The target is a phosphocholine cytidylyltransferase family protein from the Bacteroidota/Chlorobiota group, possibly a single domain of it. The site spans helices and loops, mixing hydrophobic side chains with charged groups and accessible backbone. The binder is a nanobody, and each chain is numbered sequentially. All structures and binding effects here are computational predictions, not experimental measurements.

Target sequence: MTTAVILAAGTATRLRPLTNNIPKCLLKVGGKSLLQRNLESLKDNCIQRVVIVTGFLEEMIHAAVRSMNLGLEVEFITNPAYDQTNNNHSLWLARPAVSGHDIVLLDADILFDRRILSHLLASTHDDALVIRRSDSLGHEEIKCELDANDAVLHIGKHLDPRTSAGESLGIEKFSAHTSTKLFDVLSRRHVINEFYEASFQEVIDAGATIYAVDSRGLPCAEIDTPDDLQHADELAKKLT

Starting binder: EVQLVESGGGLVQAGGSLRLSCVASGITLDDDITAWYRQPPGNERDWVATIFERLTFYADSVKGRFTVSRDNAKNTLYLQMNSLEPEDTATYYCWDNGKNIWGQGTLVTVSS

Modelled complex:
């Protein structure tokens, strides 16, 4: 049984004034919130159980999920240190709820075509992450370097854009076996203020193989700045 | 045509009260998160209060003095402001998450 994990604990100061007092995942794009779109994509892909890690204004997230009435089994886990920690800590906090399960991991701030998740789940590789291939990567993207078989060699923001195959989109799946190793790494790293991709790298360095699955040019964007939000309504018109 | 129109602002002495109204047309306010913000002269717009379903939320600076409410039959958002202080002087805006729209604002001036 696959369990989804959505990381929705953080604040979004770069989207002020809107996000002073609304969680980023509840901002509407094209008539639906990012969170609603994530939950609908999971439901459409037959994932019934979802763990949402919340923090900032979590009561709004609880109320919004209840009002969507999607029929999903939703469990909320609070990160009370959301203003002092990063997404690796939020992922670590999900561990009791996902023990013994395959997982799908989603960031709450990405707008994406639901077929991207469908392609990830249809992959024959048990451990995979979605990349958007690009020859115009910048400094801010989480980049991936791949081997000849599309296995991830290196993942991180620090990688050279020119040698990187693409950008990791924050959409991953892990087998129960690999997720057990990942949470063992997180038991040590969750106290470091860093992105969870550093823990993915340690799992890879220890011998796990995580494959890249191409977004295939389907629409997707991270929503983090006012410019991102300004363009998001146009992107939403392209989603299926 | 989607529109939010604020009213009820004005000049009031410190310790006084005002009630602001925000009338919506072209949208239904009870479908989503709606909020009051304010912009003090020369400053950035700050959050004041939010209503979503039965939940209400307030900035620390206004807790206990301001009350947000909604009349769904009139499609109107209200802000009752009591015990006003000079620091409450600002242009007050309503905002709707569903369409990501703002009203044009209503000025509140609190004199000492």
């Amino acid at each position: 049984m696959t369990t989804a994990v959505i990381l929705a604990a953080g604040t979004a100061t770069r989207l002020r004034p809107l996000t002073n007092n609304i969680p980023k995942c509840l901002l509407k794009v094209g008539g639906k919130s990012l969170l609603q779109r994530n939950l609908e994509s999971l439901k459409d892909n037959c994932i019934q159980r979802v763990v949402i890690v919340t923090g900032f204004l979590e009561e709004m997230i609880h109320a919004a999920v209840r009002s969507m009435n999607l029929g999903l089994e939703v469990e909320f886990i609070t990160n009370p240190a959301y203003d002092q920690t990063n997404n690796n800590h939020s992922l670590w906090l999900a561990r009791p709820a996902v023990s013994g399960h395959d997982i799908v991991l989603l960031d709450a701030d990405i707008l994406f075509d639901r077929r991207i998740l469908s392609h990830l789940l249809a992959s024959t590789h048990d451990d995979a992450l979605v990349i958007r291939r690009s020859d115009s990567l910048g400094h801010e993207e989480i980049k991936c370097e791949l081997d000849a078989n599309d296995a991830v060699l290196h993942i991180g923001k620090h990688l050279d854009p020119r040698t990187s195959a693409g950008e990791s989109l924050g959409i991953e799946k892990f087998s129960a076996h690999t997720s057990t190793k990942l949470f063992d790494v997180l038991s040590r790293r969750h106290v470091i203020n860093e992105f969870y991709e550093a823990s993915f790298q340690e799992v890879i360095d220890a011998g796990a193989t995580i494959y890249a699955v191409d977004s295939r040019g389907l629409p997707c964007a991270e929503i983090d700045t006012p410019d991102d939000l300004q363009h998001a309504d146009e992107l939403a018109k392209k989603l299926t | 045509e989607v529109q939010l129109v604020e009213s009820g602002g004005g000049l009031v002495q410190a310790g006084g009260s005002l009630r602001l109204s925000c009338v919506a047309s072209g949208i239904t306010l009870d479908d989503d998160i709606t909020a009051w913000y304010r912009q003090p002269p020369g400053n950035e717009r700050d959050w004041v209060a939010t209503i979503f379903e039965r939940l209400t939320f307030y900035a620390d600076s206004v807790k206990g003095r301001f009350t947000v409410s909604r009349d769904n039959a009139k499609n109107t958002l209200y802000l009752q402001m009591n015990s006003l202080e000079p620091e409450d002087t600002a242009t007050y805006y309503c905002w709707d998450n569903g369409k990501n729209i703002w009203g044009q604002g209503t000025l509140v001036t609190v004199s000492s």

In the starting binder, CDR1 sets Asp32 in a salt bridge with target Lys28 and Ile33 against target Ile22 and Leu26. CDR2 lays Thr50, Phe52, Leu55 and Phe57 along the target helix bearing Glu59, Met60, Ala63 and Ala64. In CDR3, Trp95 covers target Leu18, Ile22 and Leu27, while Asn97 hydrogen bonds to the backbone of target Leu26 and Lys28. Framework residues Tyr37, Trp47 and Trp102 meet the target between Pro17 and Asn21. Each step edits the working design, the best binder so far.

The first step changes Leu55 to Arg in CDR2 and Asn100 to Ile in CDR3. This form is predicted to grip the target far less tightly. Leu55 rests against target Glu59, and Asn100 grazes target Leu18 and Leu229. Arginine could in principle pair with that glutamate, but no reliable pose emerges to show it.

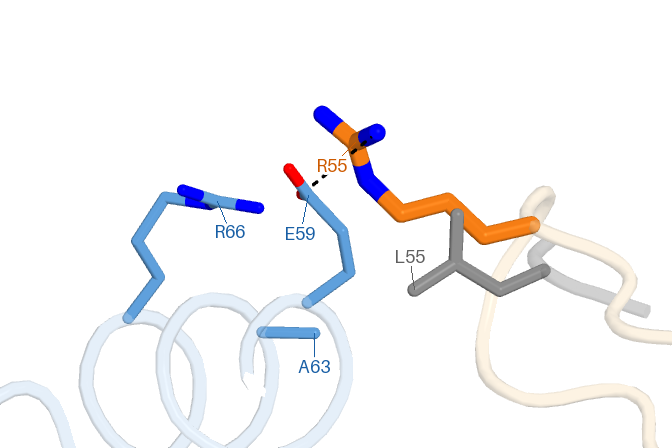
Leu55 to Arg near target Glu59, Ala63 and Arg66, with the old side chain gray, the new one orange and target residues blue. Here and below, any dashes link polar atoms that lie close in one sampled model; the description keeps to bonds found in a majority of the models.

Thr50 to Trp with Asn97 to Asp, compared with the working design, is predicted to reduce affinity sharply. The variant has no dependable pose. Tryptophan may crowd the spot where Thr50 meets target Met60, and aspartate lacks the amide hydrogens that asparagine can donate to the target backbone.

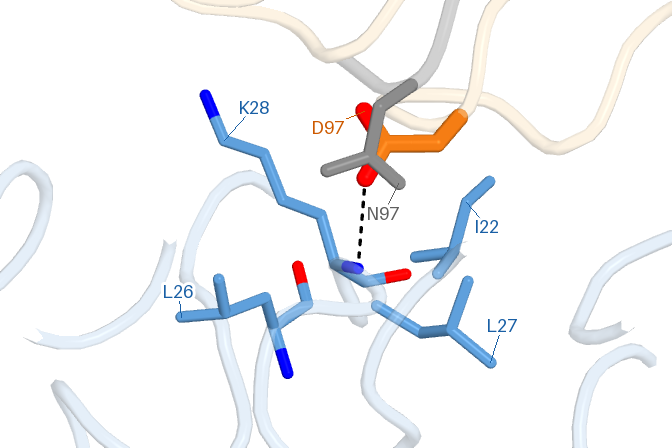
Asn97 to Asp beside target Ile22, Leu26, Leu27 and Lys28.

Following Thr50 to Trp, Phe57 to Tyr and Asn97 to Val, predicted binding is greatly reduced. Again the placement is uncertain. Tyrosine adds only a hydroxyl to the ring lying on target Glu59 and Met60, whereas tryptophan adds considerable bulk and valine cannot hydrogen bond through its side chain. Their effects cannot be separated.

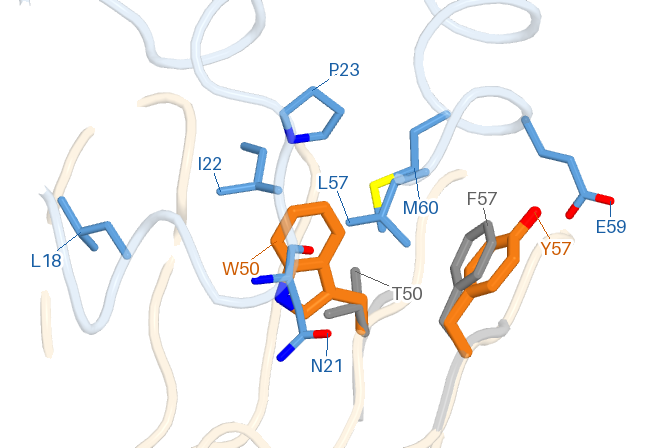
Phe57 to Tyr and Thr50 to Trp, laid onto the earlier design's pose, near target Asn21, Ile22, Leu57, Glu59 and Met60.

With Asp32 to Glu and Glu53 to Leu, the binder is predicted to grip more tightly. The longer acid at 32 keeps the salt bridge to target Lys28. In CDR2, Glu53 only skims target Ala63, Arg66 and Ser67, while leucine settles on Ala63, and binder Phe52 gains contact with target Met60. A nonpolar side chain plausibly suits this face of the helix better. Both edits enter the working design.

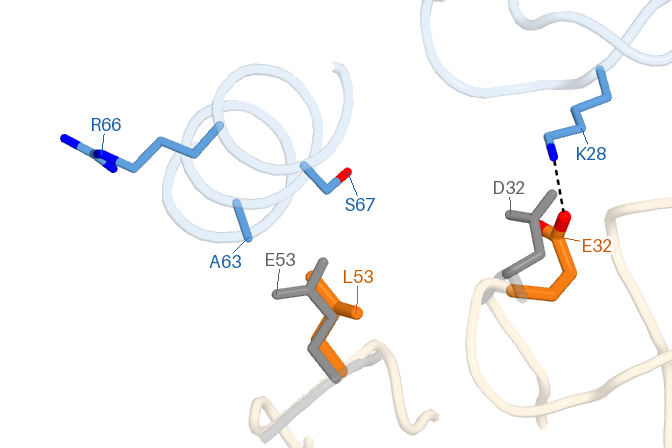
Glu53 to Leu and Asp32 to Glu with target Lys28, Ala63, Arg66 and Ser67.

Leu53 to Pro together with Asn100 to Thr is predicted to cut affinity steeply. No trustworthy pose is found. Proline replaces the leucine resting on target Ala63 and restricts the backbone, so it may distort CDR2. Asn100 has only faint contacts to lose.

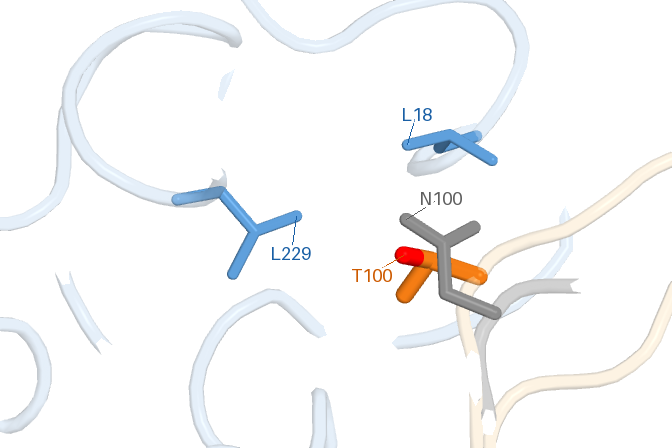
Asn100 to Thr near target Leu18 and Leu229.

Following Thr34 to Val and Arg54 to Glu, modelled binding is enhanced. Neither original residue holds a steady target contact, and Val34 in CDR1 makes none either. Glu54, however, forms a salt bridge with target Arg66. Replacing a like charge with an opposite one is the likelier explanation, though valine could help indirectly. Both edits are carried forward.

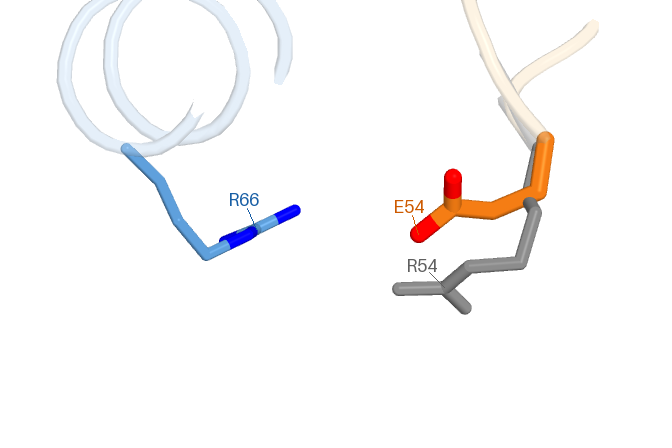
Arg54 to Glu beside target Arg66.

The form with Phe52 to Leu and Leu55 to Ile is expected to hold the target much less tightly. Leu52 still reaches target Met60 and Ala63 but loses Ala64, and Ile55 leaves target Glu59 and merely brushes Ala63. Binder Phe57 also loses target Leu57, and Asn97 loses target Ile22. Binder Asp30 and Asp31 gain salt bridges to target Lys28, which apparently cannot make up for the thinner packing.

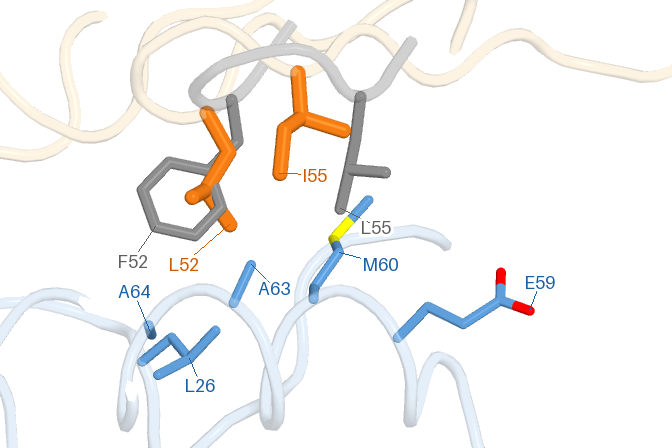
Phe52 to Leu and Leu55 to Ile with target Leu26, Glu59, Met60, Ala63 and Ala64.

Phe52 to Thr, Asn97 to Ser and Gly98 to Ala are together predicted to weaken affinity greatly. The model cannot place this variant with confidence. Threonine removes the ring covering the target helix, and serine may be too short to reach the backbone that Asn97 binds. Alanine adds a methyl where CDR3 passes target Lys28 and Gly31.

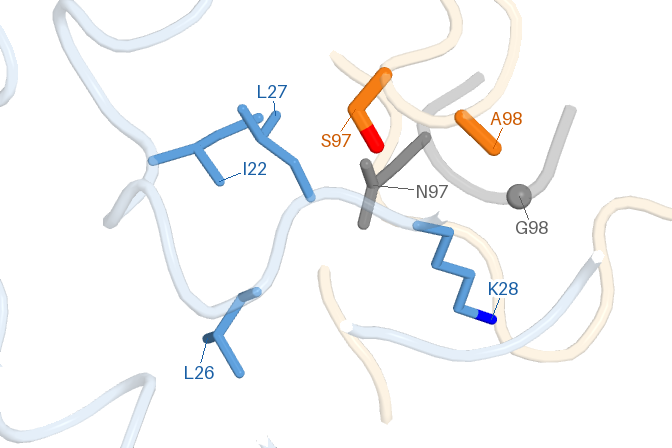
Asn97 to Ser and Gly98 to Ala near target Ile22, Leu26, Leu27 and Lys28.

After Leu55 to Phe and Asn97 to Met, computed binding is much reduced. There is no reliable pose to inspect. Methionine might suit the hydrophobic target Ile22 but cannot reproduce the amide's hydrogen bonds, and phenylalanine may fit poorly beside target Glu59.

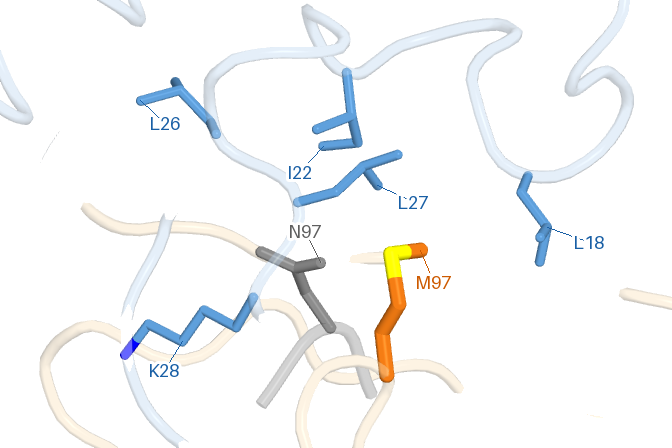
Asn97 to Met among target Leu18, Ile22, Leu26, Leu27 and Lys28.

With Leu53 to Phe and Trp95 to Tyr, the predicted grip is far looser. Phe53 contacts target Ser67 in place of Ala63. Tyr95 hardly reaches target Leu18 and loses Leu27, both of which tryptophan covers. Binder Asn97 loses its backbone hydrogen bonds, and Glu32 its packing against target Lys28. This suggests that the large indole helps seat CDR3.

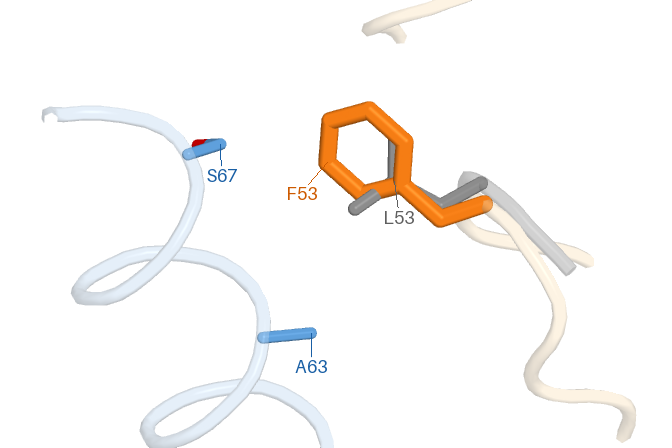
Leu53 to Phe beside target Ala63 and Ser67.

Thr50 to Val with Gly98 to Glu is predicted to lower affinity. Val50 fits against target Asn21 and Met60, which threonine by now only grazes. Glu98 forms a salt bridge with target Lys28, and binder Asp46 and Trp47 pick up target Asn20. These added contacts do not explain the decline; losing glycine's flexibility is one possible cost.

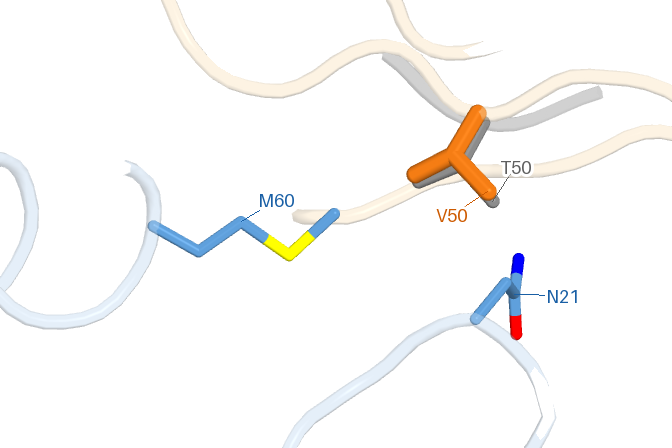
Thr50 to Val beside target Asn21 and Met60.

Following Thr50 to Ile, Phe52 to Gln and Asn97 to Asp, predicted binding is reduced. Ile50 meets target Asn21 and Ile22. Gln52 hydrogen bonds to the backbone of target Met60 but gives up Ala63 and Ala64, and Asp97 keeps the backbone bond to target Lys28 but not to Leu26. Binder Asp30 and Asp31 pair with target Lys28, while Glu32, Leu55 and Phe57 each lose packing. The new polar contacts seem a poor trade.

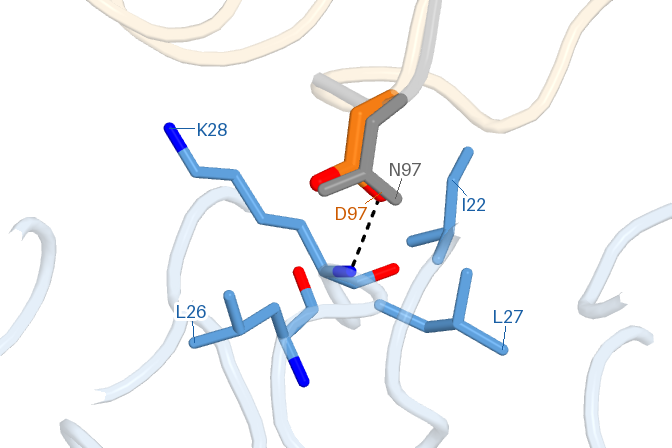
Asn97 to Asp with target Ile22, Leu26, Leu27 and Lys28.

The form carrying Glu32 to Ala, Asn97 to His and Gly98 to Ser is predicted to grip much more weakly. Ala32 loses the salt bridge to target Lys28, and His97 lies against target Ile22 and Leu27 without either backbone bond. Ser98 touches target Lys28, and CDR2 both gains and loses helix contacts. The loss of both polar anchors on this target loop is a plausible cause.

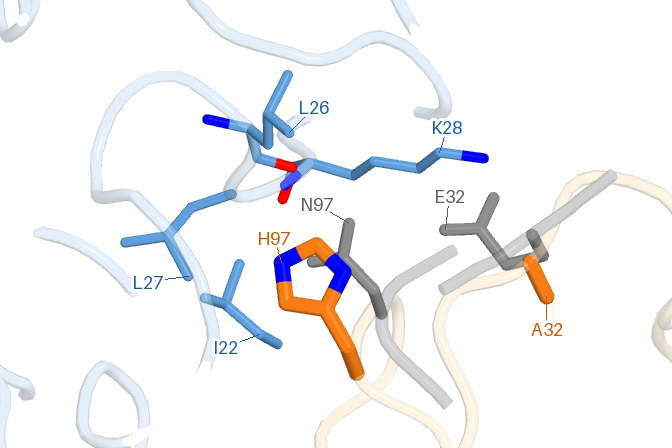
Asn97 to His and Glu32 to Ala near target Ile22, Leu26, Leu27 and Lys28.

Leu53 to Met, Asn97 to Asp and Gly98 to Tyr are expected to reduce affinity substantially. Met53 spans target Ala63 and Ser67, and Tyr98 rests on target Gly31. Asp97 again lacks the bond to target Leu26, consistent with a need for a hydrogen bond donor, and binder Glu32 loses its packing against target Lys28.

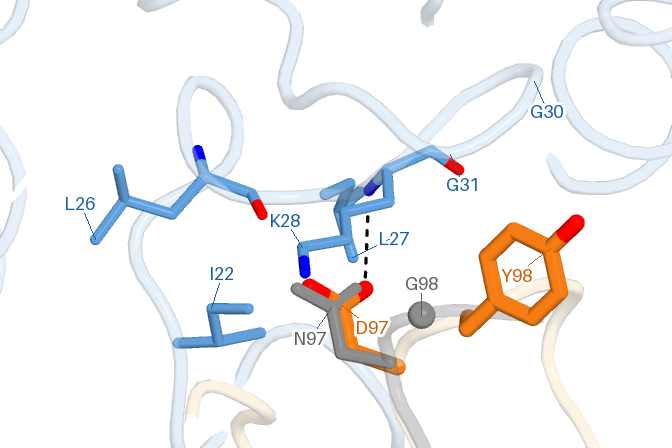
Asn97 to Asp and Gly98 to Tyr with target Leu26, Leu27, Lys28, Gly30 and Gly31.

Following Phe52 to Met and Phe57 to Ile, modelled binding falls sharply. Met52 keeps all of phenylalanine's partners, while Ile57 retains target Met60 but loses target Leu57. Binder Asn97 loses target Ile22, and Asp30 and Asp31 again engage target Lys28 as Glu32 packs less closely. Flat rings may fill this surface better than aliphatic chains.

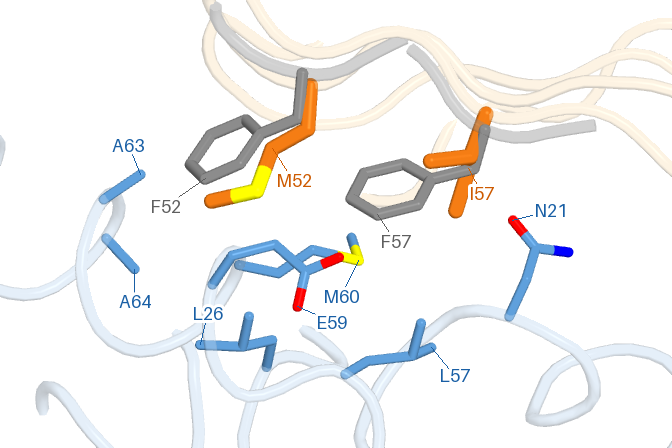
Phe52 to Met and Phe57 to Ile with target Leu57, Met60, Ala63 and Ala64.

With Glu32 to Trp and Asn100 to Ile, the binder is predicted to hold on far less tightly. Trp32 contacts target Leu26, Lys28, Ser33 and Ala64 and hydrogen bonds to the Leu26 backbone, but gives up the salt bridge, which binder Asp30 takes over. Ile100 makes no steady contact. Binder Phe52, Phe57 and Asn97 each lose a partner, suggesting that the bulky ring shifts the interface.

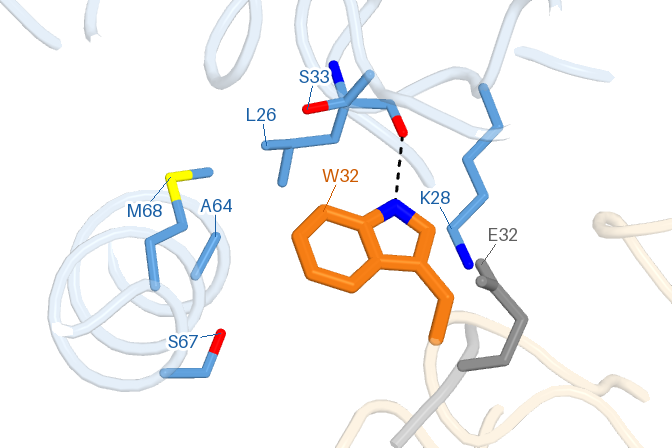
Glu32 to Trp among target Leu26, Lys28, Ser33 and Ala64.

Asp30 to Glu, Leu53 to Phe and Phe57 to Tyr, compared with the working design, are predicted to enhance affinity. Position 30 in CDR1 has no steady contact before or after. Phe53 now covers both target Ala63 and Ser67, Tyr57 keeps target Leu57 and Met60, and binder Leu55 gains target Met60. Broader coverage of the helix may explain the gain. Phe53 and Tyr57 each appeared in a much weaker variant, so their partner edits may have caused those losses. All three edits are kept.

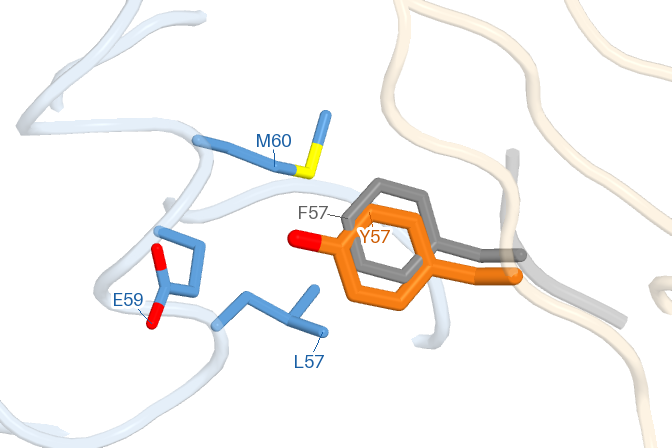
Phe57 to Tyr with target Leu57, Glu59 and Met60.

This is the best design overall, carrying Glu30, Glu32, Val34, Phe53, Glu54 and Tyr57. It is predicted to bind far more strongly than the starting binder, with moderate confidence in the modelled interface.

Final binder: EVQLVESGGGLVQAGGSLRLSCVASGITLEDEIVAWYRQPPGNERDWVATIFFELTYYADSVKGRFTVSRDNAKNTLYLQMNSLEPEDTATYYCWDNGKNIWGQGTLVTVSS

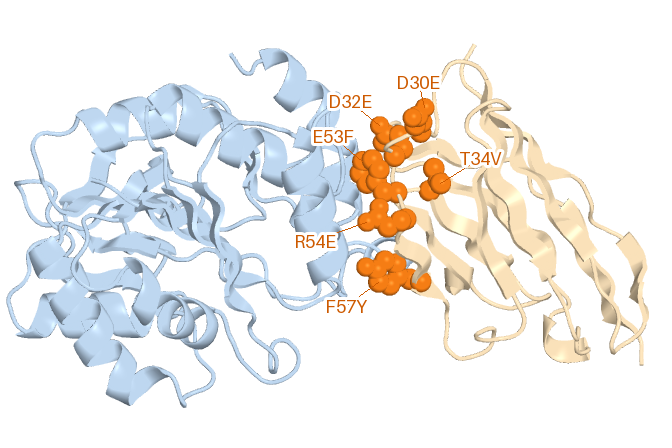
The whole final complex, with the target pale blue, the binder pale orange and side chains that differ from the start as orange spheres.

The predictions favor broad packing on the target's Met60 to Ser67 helix, using phenylalanines at binder positions 52 and 53, leucine at 55 and an aromatic ring at 57. They favor an acid at 32 for target Lys28 and perhaps one at 54 for target Arg66, although that salt bridge is not evident in the final model. Binder Trp95 covers target Leu18, and Asn97 supplies an amide for the backbone of target Leu26 and Lys28. Ile33 and framework Tyr37, Trp47 and Trp102 complete the interface but were never varied.

Every variant that replaces Thr50, Phe52, Leu55, Trp95, Asn97, Gly98 or Asn100 has weaker predicted binding, though edits always come in groups and no single one is proven responsible. The predictions argue against giving up aromatic coverage or backbone hydrogen bonds, and against counting on extra salt bridges to target Lys28 to repay the loss.